Fitting an antibody to ribosomal protein uL30m

A protein surface that mixes nonpolar side chains with charged ones poses a chemical problem: a binder has to cover the greasy parts without stripping water from charges it cannot pair. This site on the large ribosomal subunit protein uL30m, from Penicillium subrubescens, is such a surface, built mostly from helices with some strand and loop residues alongside.

Target sequence: MSYFRVQLLRSAIGLPRRSTDVLKALGLKKRMGIVFHRVSPSVAGQIMKVKELVSVQEVDRALTQQEVRLERKPDPGYYVEKSGVAERAELSGQ

Starting antibody Fv: VH: EVQLVESGGGLVQPDGSLRLSCAVSGYSSLSKSLWNWIRQAPGKGLEWVASVFESGTAFYNPSVKGRITISRDDSKNTFYLQMNSLRAEDTAVYYCARATLIFGSIIFDVWGQGTLVTVSS VL: DIQLTQSPSSLSASVGDRVTITCRASQSVIKGGSNRLNWYQQKPGKAPKLLIYAASSLQSGVPSRFSGSGSGTDFTLTISSLQPEDFATYYCQQNGDDPWTFGQGTKVEIK

A model of the two together, with the target as the first chain:
């Protein structure tokens, strides 16, 4: 069984209601938020409506919120931050 | 203007195979929409058959699962329906259609003219 | 699967008549707060044409004599004053659950 892993890449602030209603229906609230949906033609249609706002992967299982948080945890370590932003923000990359 | 044109219909024997094509024009890329086949048996209603998504992911009506494959070729702006092990009940006009979302509902907003598939013994 | 049952299966009417067609779903078609039910018109030898989406919204270019109503499981298409070009078969269609399904159709014929 396959799932769409959908991540909101851009803020929904200021977008028309048609777009924000679709994001809400997908369960996407915050920028960089991730949701999982069963692969289906209806979900595919929703994703297409907001395609430029999200990234989509097909995966073999849906992760729980705890599992998603664990993926995002930076490695414990002693990174020297340049200007205070670098390594902790790598999740915004493509 | 977006236009869809089906081809590949015709007469085929039971247990035979046939490949339908839907050429898309007036649209820059198949990856920007959800593409569908919908069929209508003579004197009967409409039945959704299959959809293909931008990733190549395909969706099928359970009634045709295992016998039918939808696919696409982005270089030709064309998507296909491969039908195998054809039966008399597969006799229908086959339409290709574009789907989009509006106000929470999926609509089929552009249709081809249809191509007839006849399965006769 | 959500089955859609239309009533009547056929009807005869005159130009100027008010026509009402119903569509009943075996389960609610509401998902995410939206009624995922559409209406299509089909003339012989032609592909279907969208009339109404999301139960009650009129598609661009469709005459205002067409209207849709209902919610959940019970839906109605109304043609307020039938015109000669409205003699056709009408289908409801749902996308609230997979597989997507159509009603069996309602044929509107000239009396």
């Amino acid at each position: 069984m396959s799932y769409f892993r959908v991540q909101l890449l851009r803020s929904a602030i200021g977008l028309p209601r048609r777009s924000t209603d679709v994001l809400k229906a997908l369960g996407l609230k915050k920028r960089m938020g991730i949701v999982f949906h069963r692969v289906s033609p209806s979900v595919a249609g929703q994703i297409m409506k907001v395609k430029e706002l999200v990234s989509v992967q097909e995966v073999d299982r849906a992760l729980t919120q705890q599992e998603v948080r664990l993926e995002r945890k930076p490695d414990p370590g002693y990174y020297v931050e340049k200007s205070g932003v670098a390594e902790r923000a790598e999740l915004s990359g493509q | 203007e977006v236009q869809l044109v089906e081809s590949g219909g015709g007469l085929v024997q039971p247990d035979g195979s046939l490949r339908l094509s839907c050429a898309v024009s007036g649209y820059s890329s198949l990856s920007k929409s959800l593409w569908n086949w919908i069929r209508q048996a003579p004197g009967k209603g409409l039945e959704w058959v299959a959809s293909v998504f931008e990733s190549g992911t395909a969706f099928y009506n359970p009634s045709v699962k295992g016998r039918i494959t939808i696919s696409r070729d982005d270089s030709k702006n064309t998507f296909y329906l491969q039908m195998n092990s054809l039966r008399a009940e597969d006799t229908a006009v086959y339409y290709c259609a574009r789907a989009t979302l509006i106000f929470g509902s999926i609509i089929f907003d552009v249709w081809g003219q249809g191509t007839l598939v006849t399965v006769s013994s | 699967d959500i089955q859609l049952t239309q009533s009547p299966s056929s009807l005869s009417a005159s130009v100027g008549d008010r026509v009402t067609i119903t569509c009943r779903a075996s389960q609610s078609v509401i998902k995410g707060g939206s009624n995922r039910l559409n209406w299509y018109q089909q003339k012989p030898g032609k592909a279907p044409k969208l009339l109404i989406y999301a139960a009650s919204s009129l598609q661009s270019g469709v005459p205002s004599r067409f209207s849709g109503s209902g919610s959940g499981t019970d839906f109605t298409l109304t043609i307020s004053s039938l015109q000669p070009e409205d003699f056709a078969t009408y289908y409801c269609q749902q996308n609230g659950d997979d597989p997507w399904t159509f009603g069996q159709g309602t044929k509107v014929e000239i009396k």

All structures and outcomes here are computed, so each change in binding is a prediction and not a measurement. Residues are numbered sequentially along each chain, and the antibody's are marked heavy or light.

At the start, heavy Phe53 and Phe59 lie against a largely nonpolar target patch that includes Phe4, Pro41, Ala44 and Met48. Heavy Leu101 reaches target Val22, and heavy Glu54 pairs with target Lys51. A script picks the substitutions, and each variant is built on the running best and compared with it.

1. Problem: What happens when heavy S31Y in CDR-H1 is combined with heavy E54D in CDR-H2? Solution: Affinity is expected to stay about the same, and the starting design remains the running best. The tyrosine rests against target Lys51, replacing the serine's backbone hydrogen bond. The shorter acid keeps its salt bridge to that lysine but now leans on target Met48, while heavy Lys32 gains a salt bridge to target Glu52. These exchanges may simply cancel.

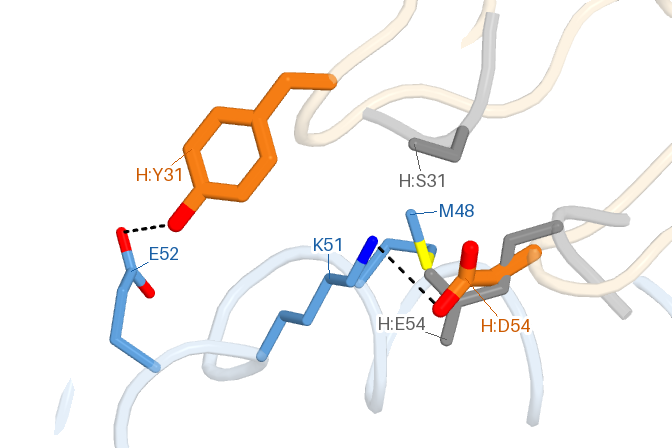
Heavy S31Y and E54D are shown with target Met48, Lys51 and Glu52, with old side chains gray, new ones orange and target residues blue. These views use one predicted model apiece and draw its polar contacts as dashes; the text goes by what most predictions agree on, which may be fewer bonds.

2. Problem: How does heavy F53R, which trades a ring for a positive charge in CDR-H2, affect binding? Solution: It is expected to reduce affinity and is dropped. The phenylalanine touches target Phe4, Ala44, Ile47 and Met48, all nonpolar. The variant cannot be placed reliably, but such neighbors would probably offer arginine little in return for the water it sheds.

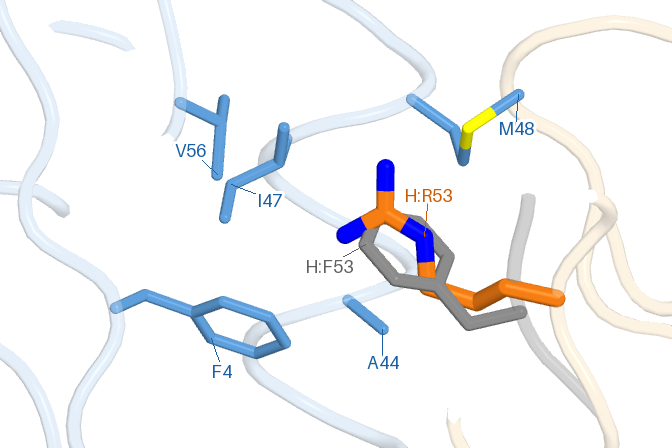
Heavy F53R is overlaid on the earlier pose beside target Phe4, Ala44, Ile47 and Met48.

3. Problem: What do two aspartates in CDR-H2, heavy S51D and F59D, do? Solution: Together they are expected to reduce affinity, so neither is kept. Heavy Ser51 only grazes target Pro41, whereas heavy Phe59 covers target Val39, Ser40, Pro41 and Ala44. No dependable pose emerges. Losing the ring or adding charge could each be responsible, and this pair cannot separate them.

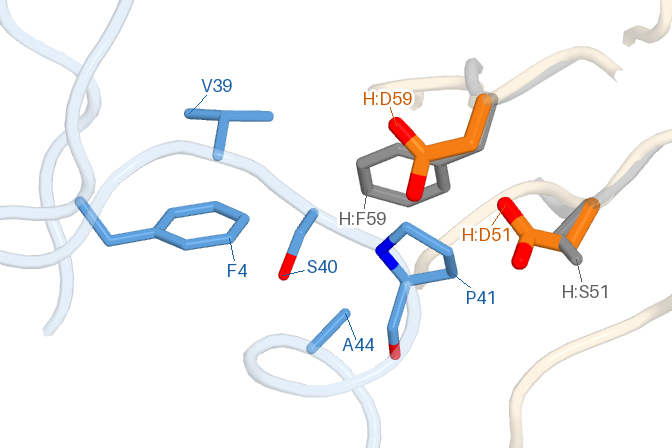
Heavy S51D and F59D appear on the earlier pose with target Val39, Ser40, Pro41 and Ala44.

4. Problem: What follows from heavy F53N together with heavy F103L in CDR-H3? Solution: Reduced affinity is expected, and the running best stands. The new contacts are uncertain. Heavy Phe103 has no stable target partner to lose, so suspicion falls on the small, polar asparagine, which is unlikely to cover target Phe4 and Met48 as a ring does. Neither substitution is tested alone, however.

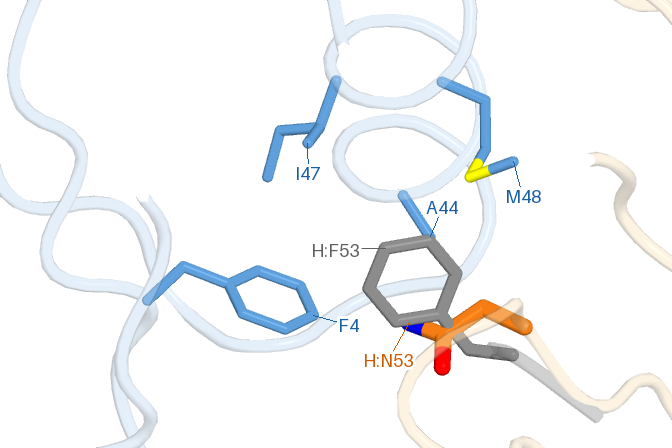
Heavy F53N is laid onto the earlier pose among target Phe4, Ala44, Ile47 and Met48.

5. Problem: How does heavy F59E fare alongside light W100M in CDR-L3? Solution: The pair is expected to reduce affinity and is set aside. Both original rings press against target Pro41, and the tryptophan also hydrogen bonds to target Ser42. Proline often stacks well against aromatic faces, so removing them plausibly costs packing, although the variant's geometry is unresolved.

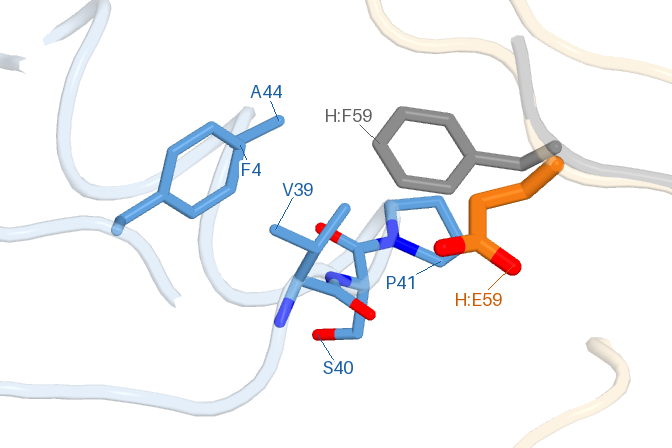
Heavy F59E is superimposed on the earlier pose near target Val39, Ser40, Pro41 and Ala44.

6. Problem: What is the effect of light D98L, which makes an acidic CDR-L3 position nonpolar? Solution: This substitution is expected to reduce affinity, leaving the starting design in place. The aspartate lies against target Pro41, which might seem a natural partner for leucine. Yet the variant has no trustworthy pose, and the old contact alone does not explain the loss.

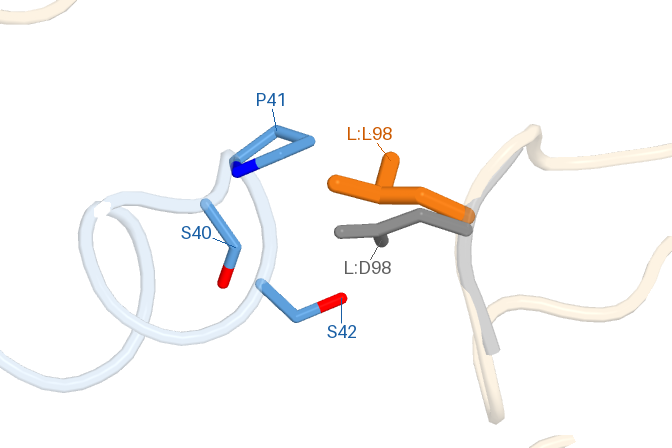
Light D98L is drawn on the earlier pose with target Ser40, Pro41 and Ser42.

7. Problem: What comes of heavy K32G in CDR-H1 plus light G32D in CDR-L1? Solution: The combination is expected to enhance affinity and becomes the running best. Heavy position 32 only brushes target Met48 and Lys51, before and after, while light Asp32 reaches target Ala25 where glycine had no lasting contact. Elsewhere, heavy Phe53 leaves target Ile47, and target Lys51 loses its hydrogen bond with heavy Ser31 and its packing with heavy Glu54. The new contact may help, as may a more negative antibody facing a lysine-rich site, but this variant cannot assign credit.

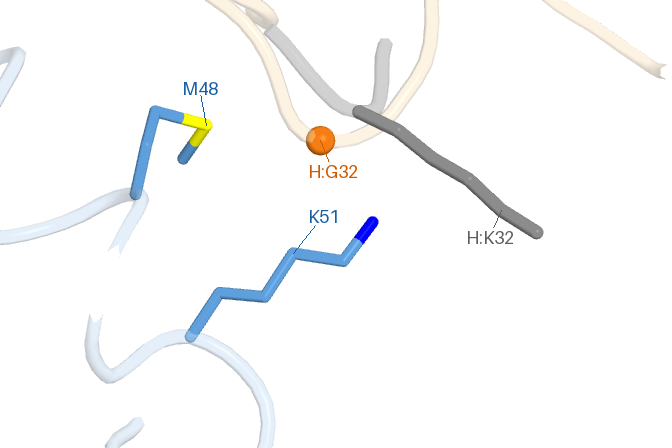
Heavy K32G is shown beside target Met48 and Lys51.

8. Problem: What does heavy G104L, which adds a side chain to CDR-H3, do? Solution: It is expected to enhance affinity greatly and is carried forward. The glycine makes no consistent contact, but leucine settles against Val22 and Ala25 on a target helix. Heavy Leu101 already touches that valine, so the likely benefit is a broader patch of buried nonpolar surface.

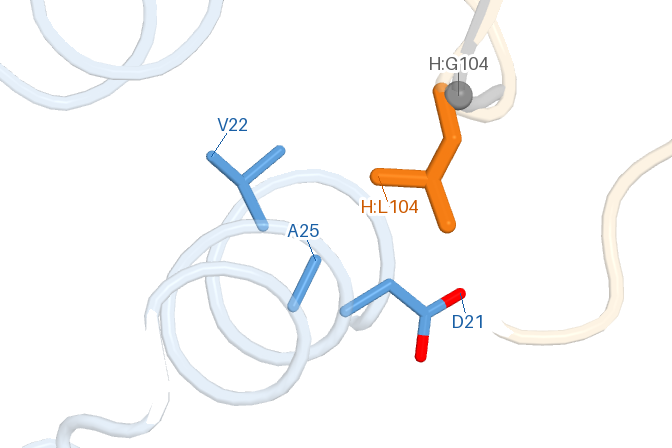
Heavy G104L appears with target Asp21, Val22 and Ala25.

9. Problem: How does the interface respond to heavy T57I in CDR-H2? Solution: Expected affinity is essentially unchanged, and threonine stays. It hydrogen bonds to and rests on target Glu58, whereas isoleucine merely skims target Phe4, Val39 and Glu58. Heavy Ser55 also loses its hydrogen bond to that glutamate, and heavy Leu34 replaces heavy Glu54 against target Met48. The lost bonds may be worth little more than the bonds to water that would replace them.

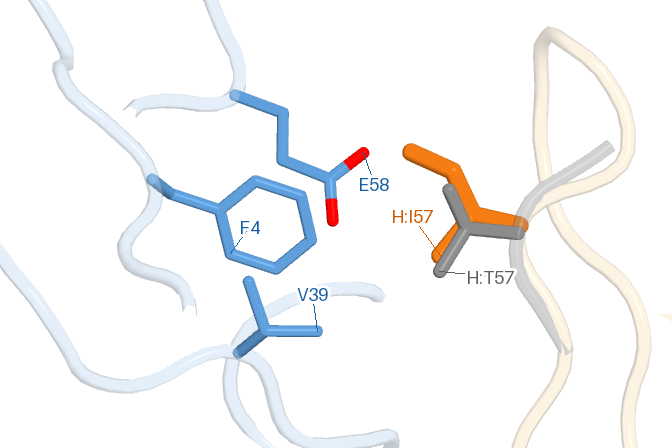
Heavy T57I is shown near target Phe4, Val39 and Glu58.

10. Problem: What about light D98S, a small, neutral but polar replacement? Solution: A large reduction in affinity is expected, so the aspartate is retained. In the running best it both touches target Pro41 and hydrogen bonds to target Ser42, while serine keeps only a glancing contact with the proline. Taken with the leucine result, this suggests that aspartate's charge or reach matters here.

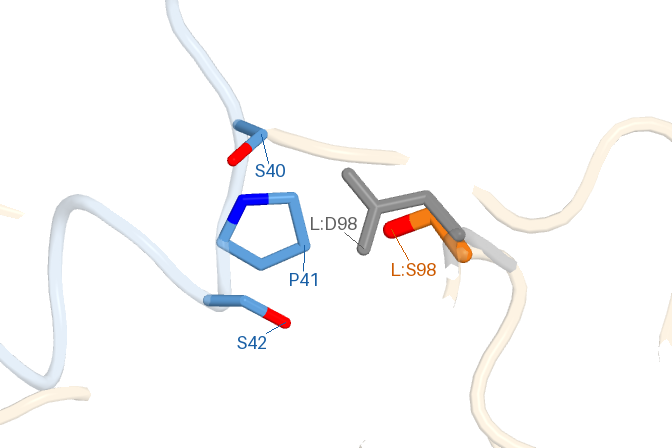
Light D98S is drawn beside target Ser40, Pro41 and Ser42.

11. Problem: What happens when light D32G restores the original glycine? Solution: The reversal is expected to reduce affinity and is not adopted. The contact with target Ala25 disappears along with the side chain. Because heavy Gly32 is still present, this isolates one half of the earlier pair and indicates that light Asp32 contributes in its own right.

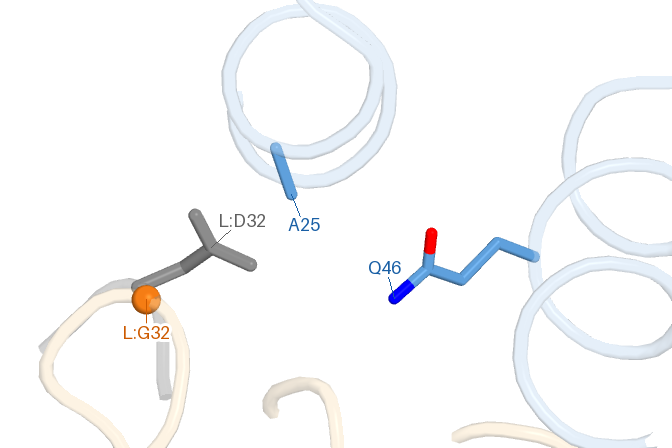
Light D32G appears with target Ala25 and Gln46.

12. Problem: How does heavy F59E behave on its own? Solution: It is expected to reduce affinity sharply, and phenylalanine stays. The ring spans target Val39, Ser40, Pro41 and Ala44, while the glutamate variant finds no convincing placement. With light Trp100 intact this time, the loss belongs to heavy position 59, probably because a flexible acid cannot stand in for a broad nonpolar face.

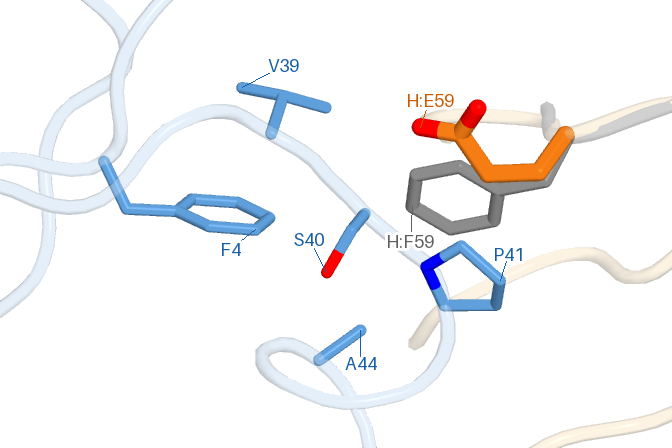
Heavy F59E is overlaid on the earlier pose by target Val39, Ser40, Pro41 and Ala44.

13. Problem: What does light G96L change in CDR-L3? Solution: Enhanced affinity is expected, making this the running best. Glycine has no persistent contact, but now the backbones of light Leu96 and Asn95 hydrogen bond to target Ser42, and light Asp98 gives up its bond to that serine. Heavy Ile106 moves from target Gly45 to Ser42, and heavy Leu34 from target Pro41 to Ala44. Since the leucine binds through its backbone, it may act by favoring a useful loop shape.

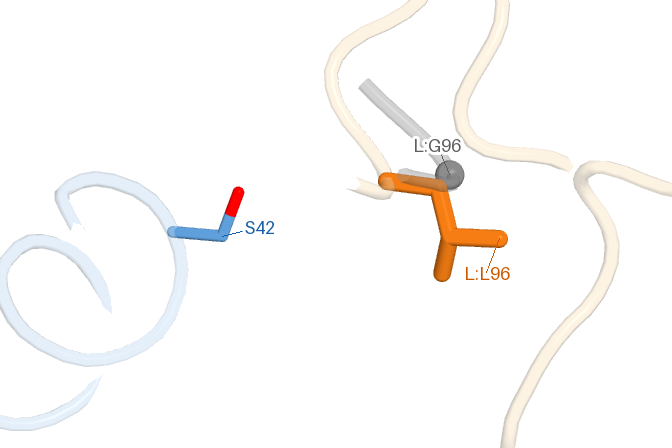
Light G96L is shown with target Ser42.

14. Problem: What is the effect of heavy S51D alone? Solution: It is expected to reduce affinity substantially and is discarded. Serine scarcely reaches target Pro41, and the aspartate variant cannot be positioned with confidence. So faint a contact hardly explains the loss. More plausibly, a larger, charged group is hard to accommodate so close to the proline.

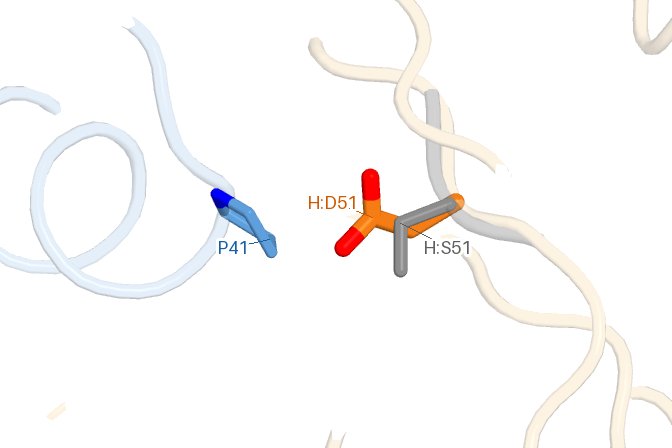
Heavy S51D is laid onto the earlier pose next to target Pro41.

15. Problem: How do heavy T57R and F59G act together? Solution: A steep reduction in affinity is expected, and neither is kept. Arginine could in principle pair with target Glu58, the threonine's partner, but no reliable pose supports that. Glycine removes the whole ring that covers target Val39, Ser40, Pro41 and Ala44. That is a likely cause, though the arginine's share is unknown.

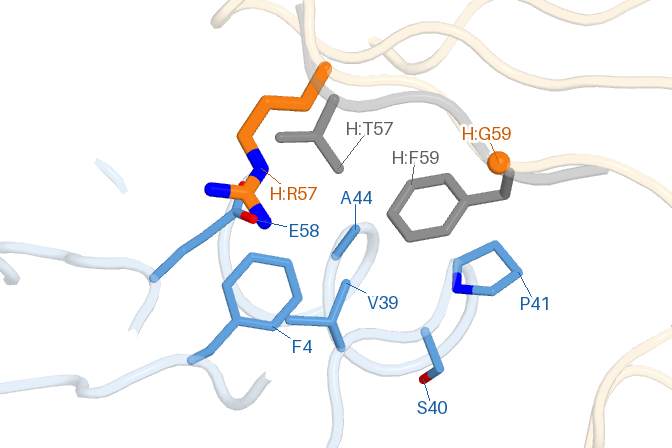
Heavy T57R and F59G appear on the earlier pose with target Val39, Pro41, Ala44 and Glu58.

16. Problem: What about heavy F59T, a smaller side chain with no charge? Solution: It is expected to reduce affinity greatly, so the running best holds. Threonine still touches target Ser40 and Pro41 but misses Val39 and Ala44. The antibody shifts, and heavy Phe53 and Thr57 lose their packing against target Met48 and Glu58, respectively. A hydrogen bond that heavy Ser31 now makes to target Lys51 also goes. Unwanted charge is evidently not the only issue here, and the ring's breadth seems to steady neighboring contacts.

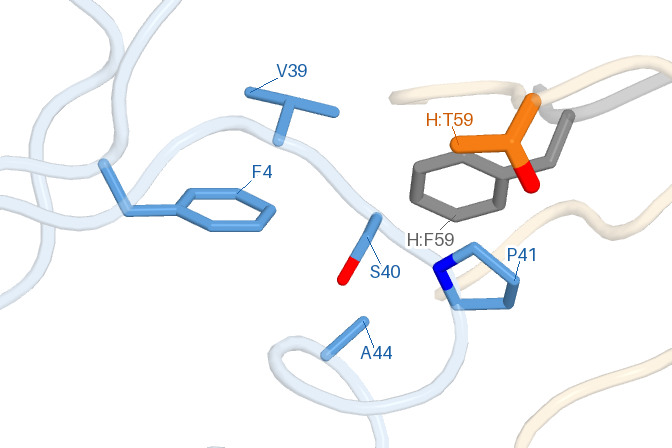
Heavy F59T is shown with target Val39, Ser40, Pro41 and Ala44.

17. Problem: What results from light R36S in CDR-L1? Solution: The substitution is expected to reduce affinity, and arginine remains. Its marginal contact with target Gln46 vanishes, and heavy Leu104 slips off target Ala25. The arginine may therefore matter indirectly, by helping to hold CDR-H3 in position.

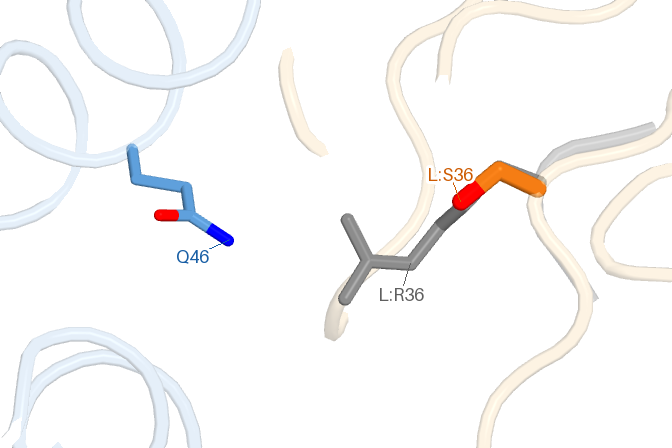
Light R36S is drawn near target Gln46.

18. Problem: What does a charge reversal, light D32R, do? Solution: Reduced affinity is expected, so aspartate is kept. Arginine preserves the contact with target Ala25, lies along target Lys24 and hydrogen bonds to that lysine's backbone. These added contacts do not account for the result. Repulsion from the positive lysine might, and a benefit from negative charge would also fit aspartate's advantage over glycine.

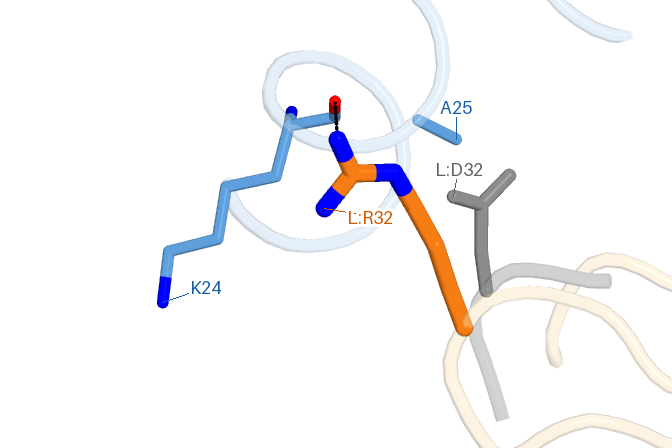
Light D32R appears beside target Lys24 and Ala25.

The best design overall is variant 13, which carries heavy K32G and G104L with light G32D and G96L. Together these substitutions are expected to enhance affinity greatly over the start, and the interface is predicted with confidence.

Final sequence: VH: EVQLVESGGGLVQPDGSLRLSCAVSGYSSLSGSLWNWIRQAPGKGLEWVASVFESGTAFYNPSVKGRITISRDDSKNTFYLQMNSLRAEDTAVYYCARATLIFLSIIFDVWGQGTLVTVSS VL: DIQLTQSPSSLSASVGDRVTITCRASQSVIKDGSNRLNWYQQKPGKAPKLLIYAASSLQSGVPSRFSGSGSGTDFTLTISSLQPEDFATYYCQQNLDDPWTFGQGTKVEIK

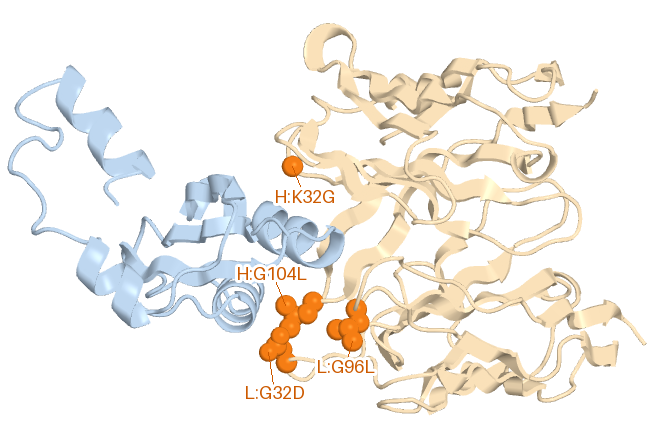
The whole final complex is shown with the target pale blue, the antibody pale orange and the side chains that differ from the start as orange spheres.

What does this target want from a binder? The predictions favor an aromatic core, with heavy Phe53 against target Phe4, Ala44 and Met48, and heavy Phe59, heavy Trp48 and light Trp100 gathered around target Pro41. Beside that core they favor aliphatic side chains in CDR-H3: heavy Leu101 on target Val22, Gln46 and Lys49, and heavy Leu104, the largest predicted gain, on target Val22 and Ala25.

Polar groups complete the modelled interface. Target Ser42 hydrogen bonds with light Trp100 and the CDR-L3 backbone, where leucine is preferred to glycine at light position 96. Acids meet the target's positive charges, with heavy Glu54 at target Lys51 and light Asp97 and Asp98 at target Arg38. Aspartate is also the favored residue among those tried at light position 32. Heavy position 57 looks more forgiving, since isoleucine serves about as well as threonine.

The predictions argue against small, polar or charged replacements for heavy Phe53 and Phe59, against aspartate at heavy position 51 and against arginine at light position 32. They also favor keeping light Asp98 and light Arg36, even though the arginine hardly meets the target at all.